Q: The surface this antibody Fv covers is largely helical, with acidic and hydrophobic side chains bordered by strands and loops. It belongs to a VRR-NUC domain-containing protein from Acetobacter.

Target: MSQHEEDRLHTFIWKAMQFMLPDDAVAWSNENRQCGPREGFRRKQRGCVPGVPDMVVNWKGRPLYIEIKTPKGTVSKVQRDMHKRLKAAGAAVAICRSLEDVVYFLETHDVPLKGAVMA

Starting Fv: VH: QVQLVQSGAEVKKPGSSVKVSCKASGGSSDDIVISWVRQAPGQGLEYLGWIDIDEGITKYNEKFKGRVTITADKSTSTAYMELSSLRSEDTAVYYCARHEWEPDSPRPYLAYWGQGTMVTVSS VL: DVVMTQSPLSLPVTLGQPASISCRSSQSHVLPYAVTDHYWFQQRPGQSPRRLIYKNSIRSSGVPDRFSGSGSGTDFTLKISRVEAEDVGVYYCMQQYNTRYTFGQGTKLEIK

Computed backbone of the complex, before any changes:
Amino acid sequence: MSQHEEDRLHTFIWKAMQFMLPDDAVAWSNENRQCGPREGFRRKQRGCVPGVPDMVVNWKGRPLYIEIKTPKGTVSKVQRDMHKRLKAAGAAVAICRSLEDVVYFLETHDVPLKGAVMA
Amino acid sequence: QVQLVQSGAEVKKPGSSVKVSCKASGGSSDDIVISWVRQAPGQGLEYLGWIDIDEGITKYNEKFKGRVTITADKSTSTAYMELSSLRSEDTAVYYCARHEWEPDSPRPYLAYWGQGTMVTVSS
Amino acid sequence: DVVMTQSPLSLPVTLGQPASISCRSSQSHVLPYAVTDHYWFQQRPGQSPRRLIYKNSIRSSGVPDRFSGSGSGTDFTLKISRVEAEDVGVYYCMQQYNTRYTFGQGTKLEIK
Repeated sequence: MSQHEEDRLHTFIWKAMQFMLPDDAVAWSNENRQCGPREGFRRKQRGCVPGVPDMVVNWKGRPLYIEIKTPKGTVSKVQRDMHKRLKAAGAAVAICRSLEDVVYFLETHDVPLKGAVMA
Repeated sequence: QVQLVQSGAEVKKPGSSVKVSCKASGGSSDDIVISWVRQAPGQGLEYLGWIDIDEGITKYNEKFKGRVTITADKSTSTAYMELSSLRSEDTAVYYCARHEWEPDSPRPYLAYWGQGTMVTVSS
Repeated sequence: DVVMTQSPLSLPVTLGQPASISCRSSQSHVLPYAVTDHYWFQQRPGQSPRRLIYKNSIRSSGVPDRFSGSGSGTDFTLKISRVEAEDVGVYYCMQQYNTRYTFGQGTKLEIK
């Protein structure tokens, strides 16, 4: 199912980021899993906002938001509206369909990623 | 339809600087990414760097870092490439190229080329 | 420094015959999972370059289906199934490695 595929991709990316992020980056995931209406109501009551991206990397005072999608996954209007608001507030936002997209996004913003250095 | 219009040809003396402009039109006024590429007479293409006009991000070919400066004016959708301390080997056609975005993607793909600007460096 | 090596540098071809151009990247794998995409450009005499292939194998709009790109990693090929007179020009490969771009030297295609 596409939701399970997206969750697997999210987990893979998160685990890879733990090896790649510099020590002065702080990252976390936001809970976006589908839930029943009872839990969804409770989340709204605590200030959870629809369309918030799946992950954030905070580096050098700038939040870099990552929306995870499968290769064929669509970005909802709610997500697109939130992305515009986040950019207007000074954040960077990307839709990423692979770990390669995340690496590209982070390097674009000069995050010094860890990797093997070859001679 | 996307169009890139570059500034006119220039003749420069060694040791001076040149600034070439590239105005983008006919596409989205947002999400403009411009690459700069040069081609010396009878030679191949050489990548200089790129700018994301909206984010203000620049990336340079390390060979040219320190001599090339890429800037932009977001209000006019215009990118600029300035090359300093000119030498005769900098004689070339300088191209800008605009990247094309795919829907909901973090990166664009180099797609459309300007007409080129001839820069001649001679005494 | 990344070197993109094209072969051959000069390619005389009989009209109507196939042509093949190869490109090899010296790019080391310093950063795991870096984006690696390949382009092919055509530059006709006196003209700006024109994109033929991007994302390794995707033809740009308006490019005839006799042009095809293939390959991955360090080795990439442009094929023309049947060369026409309008195909005369110089062909460049280019690698995107994450945020960096590098051109090959070019291959001059001529009708013999």

With each chain numbered sequentially, how do the two meet?

A: Loops from both antibody chains gather around the target helix bearing Glu100, Tyr104, Glu107 and Thr108. All structures and outcomes here are computed rather than measured, so real binding may differ.

Q: Light-chain Arg100 forms a salt bridge with target Glu107. What does p.Arg100Ser do?

A: It scores level with the starting design, which remains the current lead. Serine makes no lasting target contact, suggesting that this bridge adds little.

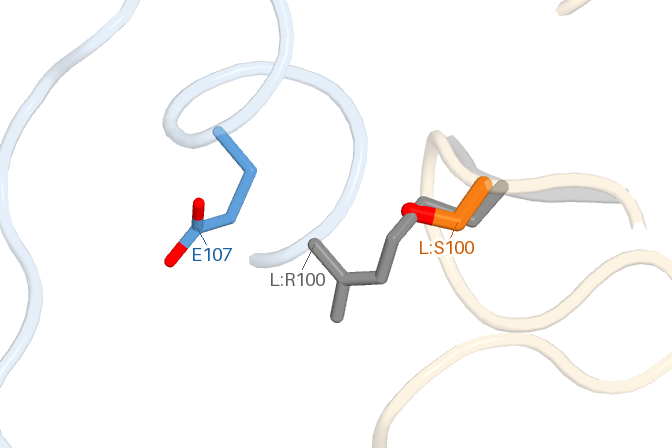
Light-chain p.Arg100Ser beside target Glu107, with the old side chain gray, the new one orange and target residues blue. Each close-up shows one of several predicted models, with close polar atoms joined by dashes; a bond that most other predictions lack is treated as absent in the text.

Q: Light-chain Tyr33 rests against target Phe12, Leu99 and Glu100. What about p.Tyr33Ile?

A: Predicted binding is about the same, so tyrosine stays. Isoleucine trades target Phe12 for Val103 and Met118, perhaps an even exchange of hydrophobic contacts.

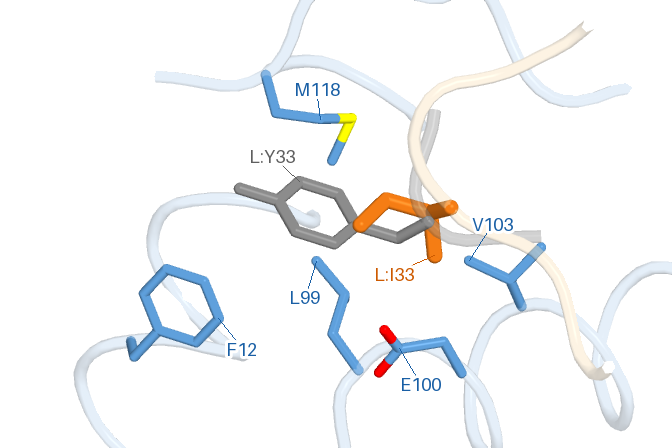
Light-chain p.Tyr33Ile among target Phe12, Leu99, Glu100, Val103 and Met118.

Q: Heavy-chain Arg107 pairs with target Asp101 and lies against Tyr104. How does p.Arg107Phe fare?

A: It scores far below the current lead. The model cannot place this variant reliably, so new contacts are unknown. Phenylalanine may be a poor substitute for a flexible, positive side chain near an acidic surface.

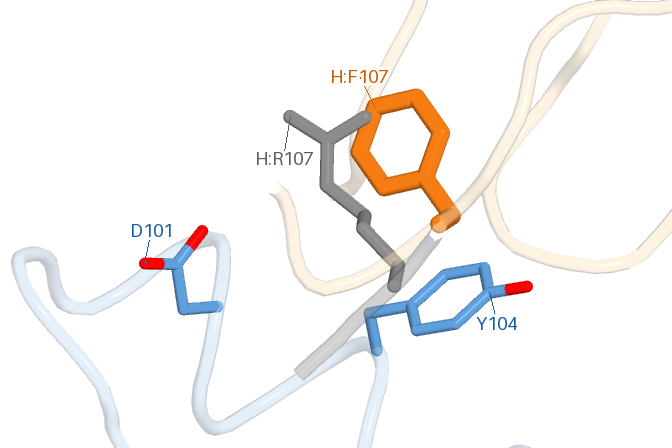
Heavy-chain p.Arg107Phe with target Asp101 and Tyr104.

Q: And heavy-chain p.Arg107Trp, replacing the same arginine?

A: It is predicted to bind much more weakly, again with no dependable placement. A larger ring apparently cannot replace arginine's charge or shape either, and arginine stays.

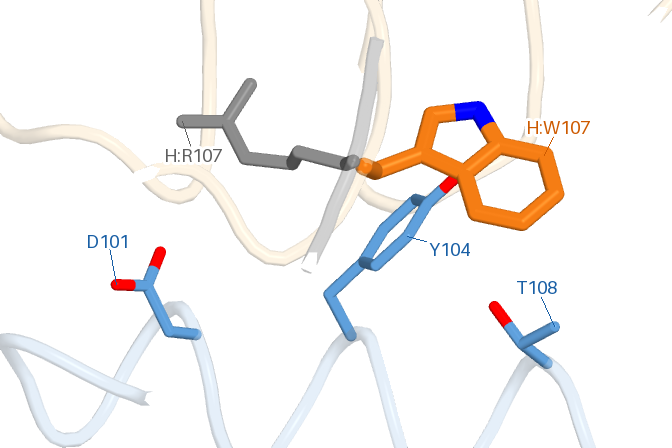
Heavy-chain p.Arg107Trp, overlaid on the current lead's pose, with target Asp101, Tyr104 and Thr108.

Q: Light-chain Thr99 touches target Tyr104, Glu107 and Thr108, hydrogen bonding to the glutamate. What follows from p.Thr99Asp?

A: It underperforms in silico and is dropped. Aspartate still touches target Tyr104 and Thr108, but loses the hydrogen bond and puts a negative charge near Glu107, which also loses its packing with light-chain Asn98. Repulsion probably outweighs the heavy-chain contacts gained elsewhere.

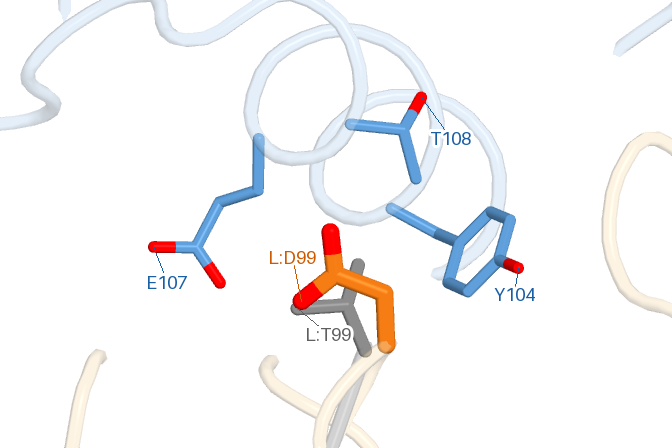
Light-chain p.Thr99Asp with target Tyr104, Glu107 and Thr108.

Q: Back at light-chain Tyr33, against target Phe12, Leu99 and Glu100, what does p.Tyr33Phe do?

A: The prediction hardly moves, and the current lead stands. Phenylalanine keeps the same partners, so the hydroxyl seems dispensable.

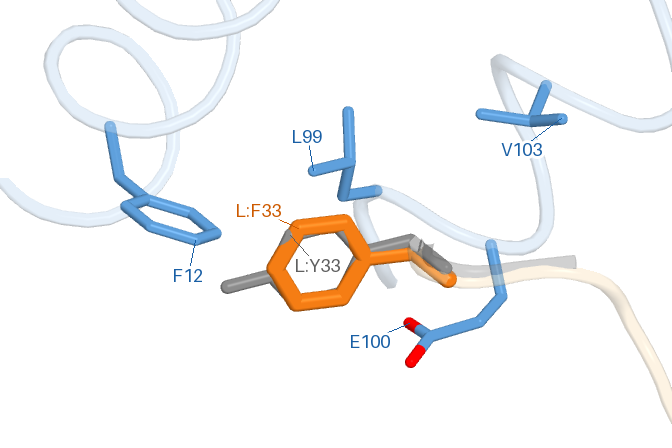
Light-chain p.Tyr33Phe among target Phe12, Leu99, Glu100 and Val103.

Q: Light-chain Pro32 only grazes target Gly115. What happens with p.Pro32Phe?

A: It scores on a par with the current lead and is not kept. The ring meets target Val117, but that hydrophobic contact appears to bring no net benefit.

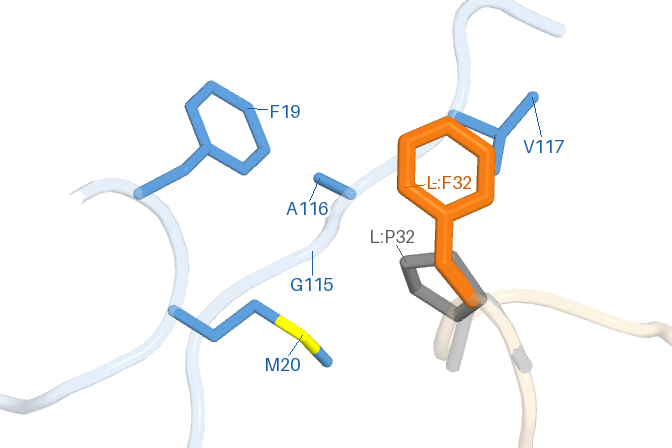
Light-chain p.Pro32Phe near target Phe19, Met20, Gly115, Ala116 and Val117.

Q: Light-chain Asn56 has no stable contact with the target. Does p.Asn56Asp matter?

A: It is neutral in silico, so asparagine stays. Light-chain Pro32 settles against target Gly115, but the aspartate remains away from the target, which likely explains the result.

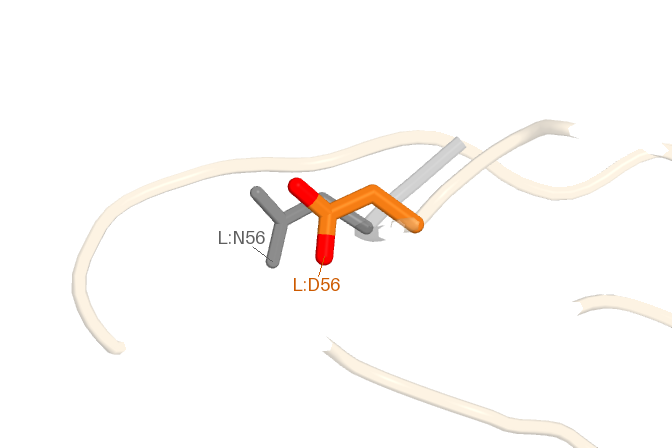
Light-chain p.Asn56Asp, with no target residue close enough to show.

Q: Heavy-chain Glu55 makes a salt bridge to target Arg62. How about p.Glu55Trp?

A: By the model, this variant is far less likely to bind, and it is discarded. No trustworthy complex emerges. Losing the charge pair, adding a bulky ring, or both could be responsible.

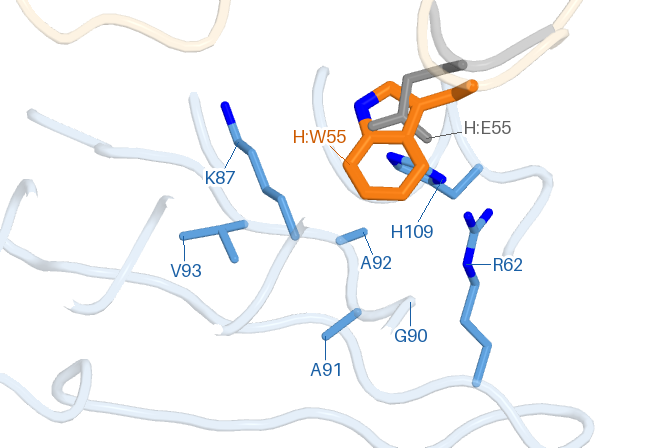
Heavy-chain p.Glu55Trp with target residues including Arg62, Lys87 and His109.

Q: Heavy-chain Lys59 hydrogen bonds to the backbone of target Glu107 and Thr108, leans on Thr108 and pairs with Asp110. What does p.Lys59Asn do?

A: It is expected to hurt badly, so lysine stays. The variant's position on the target is uncertain, but asparagine is uncharged and probably too short to reproduce that network at the helix end.

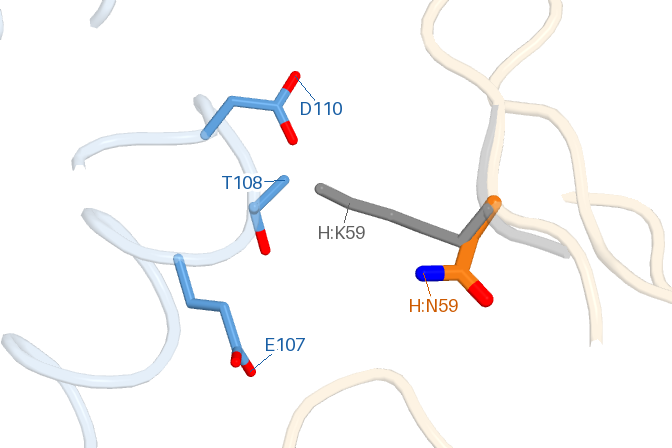
Heavy-chain p.Lys59Asn, overlaid on the current lead's pose, with target Glu107, Thr108 and Asp110.

Q: Heavy-chain Ile57 touches target Thr108 and His109, while heavy-chain Leu110 has no regular target partner. What if p.Ile57Val and p.Leu110Ile come together?

A: The pair outperforms in silico and becomes the current lead. Valine keeps only target Thr108, and the new isoleucine makes no lasting target contact. Elsewhere, heavy-chain Asp104 gains a salt bridge to target Arg97, and heavy-chain Pro106 and Pro108 meet target Tyr104. The CDR-H3 loop may sit better, though neither mutation can be credited alone.

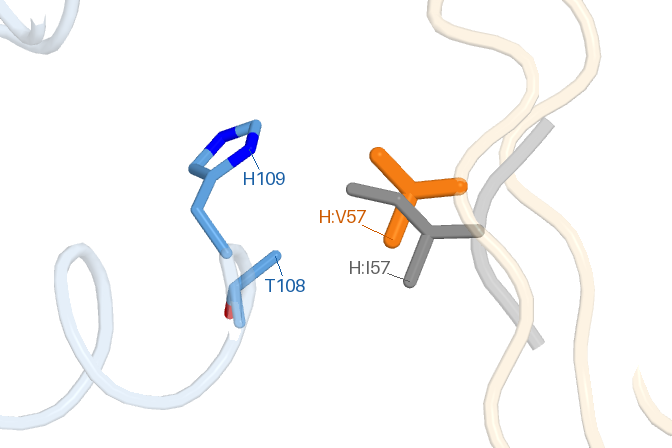
Heavy-chain p.Ile57Val with target Thr108 and His109.

Q: In this lead, heavy-chain Glu55 still pairs with target Arg62, and heavy-chain Arg107 just lies against target Tyr104. What about p.Glu55Gln with p.Arg107Asn?

A: The variant scores far below the current lead and is set aside. Its binding geometry is unresolved. Both mutations remove a charge, hinting that polarity alone is insufficient, but their effects cannot be separated.

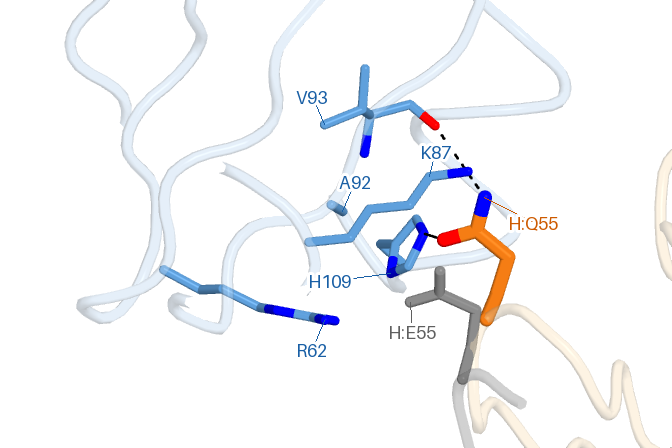
Heavy-chain p.Glu55Gln with target residues including Arg62, Lys87 and His109.

Q: Light-chain Val35 now contacts target Glu100. How does p.Val35Lys fare?

A: It is predicted to bind more tightly and is carried forward. Lysine also lies against target Glu100, so opposite charges may help, although no salt bridge appears. Light-chain His29 gains target Met118, and light-chain Asn98 takes over from Leu31 in touching target Val103.

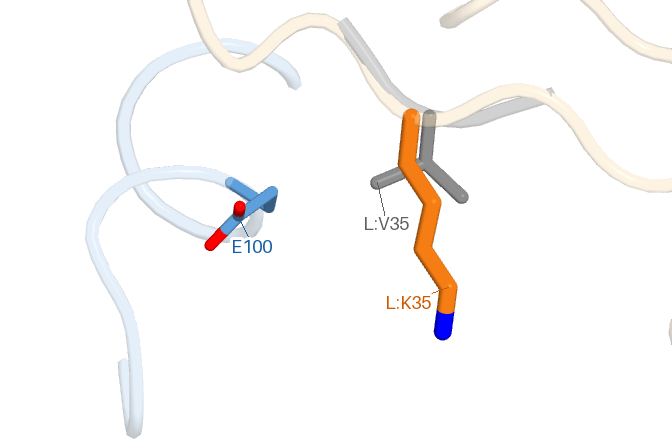
Light-chain p.Val35Lys beside target Glu100.

Q: Heavy-chain Pro103 merely brushes target Arg97. What does p.Pro103Asp do?

A: This variant scores above the current lead and replaces it. Aspartate has no stable target partner, while heavy-chain Pro106 gains target Ala94. The contacts do not clearly explain the gain; removing a rigid proline might let the loop adjust.

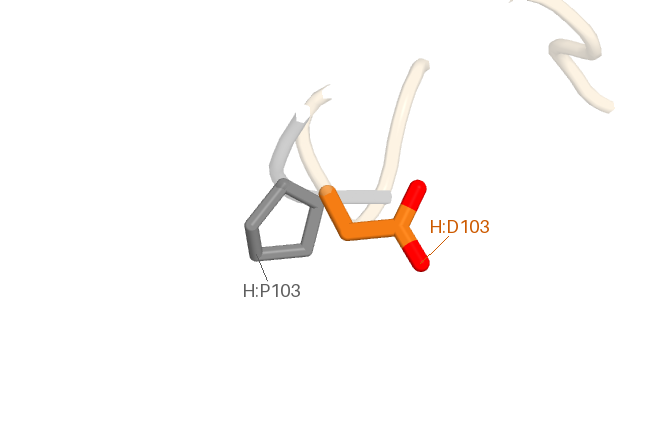
Heavy-chain p.Pro103Asp, with no target residue near enough to draw.

Q: Heavy-chain Asp104 touches target Ile95 and pairs with Arg97, and light-chain Pro32 rests on target Gly115. What comes of combining p.Asp104Gly and p.Pro32Ala?

A: Predicted binding is essentially unchanged, and neither is kept. Glycine only skims target Ile95 and Arg97, while alanine forms a backbone hydrogen bond with target Gly115. Among other shifts, heavy-chain Glu55 pairs with target Lys87 and heavy-chain Ser105 hydrogen bonds to target Asp101. Gains and losses may cancel.

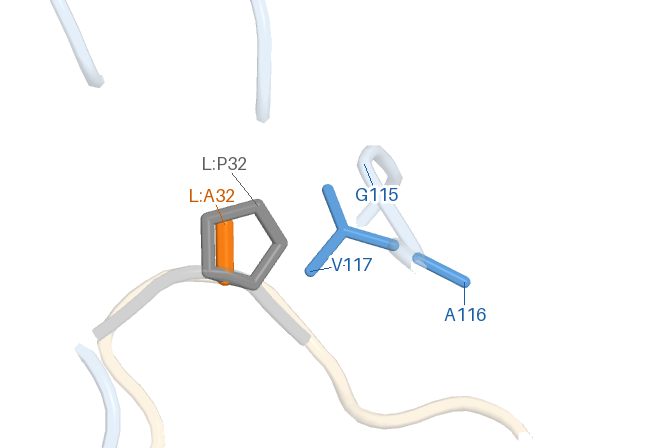
Light-chain p.Pro32Ala with target Gly115, Ala116 and Val117.

Q: Which design is best overall?

A: The one carrying heavy-chain p.Ile57Val, p.Pro103Asp and p.Leu110Ile with light-chain p.Val35Lys. It scores far above the start, and its interface is confidently predicted.

Final Fv: VH: QVQLVQSGAEVKKPGSSVKVSCKASGGSSDDIVISWVRQAPGQGLEYLGWIDIDEGVTKYNEKFKGRVTITADKSTSTAYMELSSLRSEDTAVYYCARHEWEDDSPRPYIAYWGQGTMVTVSS VL: DVVMTQSPLSLPVTLGQPASISCRSSQSHVLPYAKTDHYWFQQRPGQSPRRLIYKNSIRSSGVPDRFSGSGSGTDFTLKISRVEAEDVGVYYCMQQYNTRYTFGQGTKLEIK

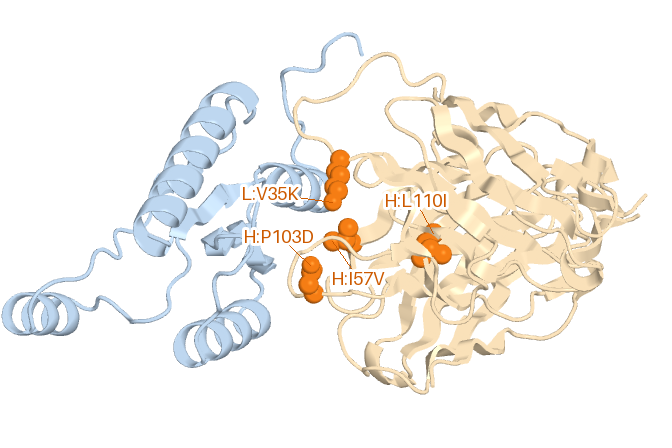
The final complex, with the target pale blue, the binder pale orange and side chains that differ from the start as orange spheres.

Q: What does this target want from a binder?

A: The predictions favor keeping heavy-chain Glu55 opposite target Arg62, the long, positive heavy-chain Lys59 at the helix end by target Asp110, and heavy-chain Arg107 against target Tyr104, even though its salt bridge is absent from the final complex. Heavy-chain Pro106 and Pro108 add packing around that tyrosine.

Facing the target's glutamates, they favor light-chain Lys35 at Glu100 and the neutral, hydrogen-bonding light-chain Thr99 at Glu107. Light-chain Ser28 and Val30 make backbone hydrogen bonds to the target's tail, though their importance is untested. Light-chain position 33 accepts tyrosine, phenylalanine or isoleucine, and light-chain positions 32, 56 and 100 tolerate the changes tried.

The predictions argue against aromatic replacements at heavy-chain 55 or 107, neutralizing both together, a short neutral residue at heavy-chain 59, and an acid at light-chain 99.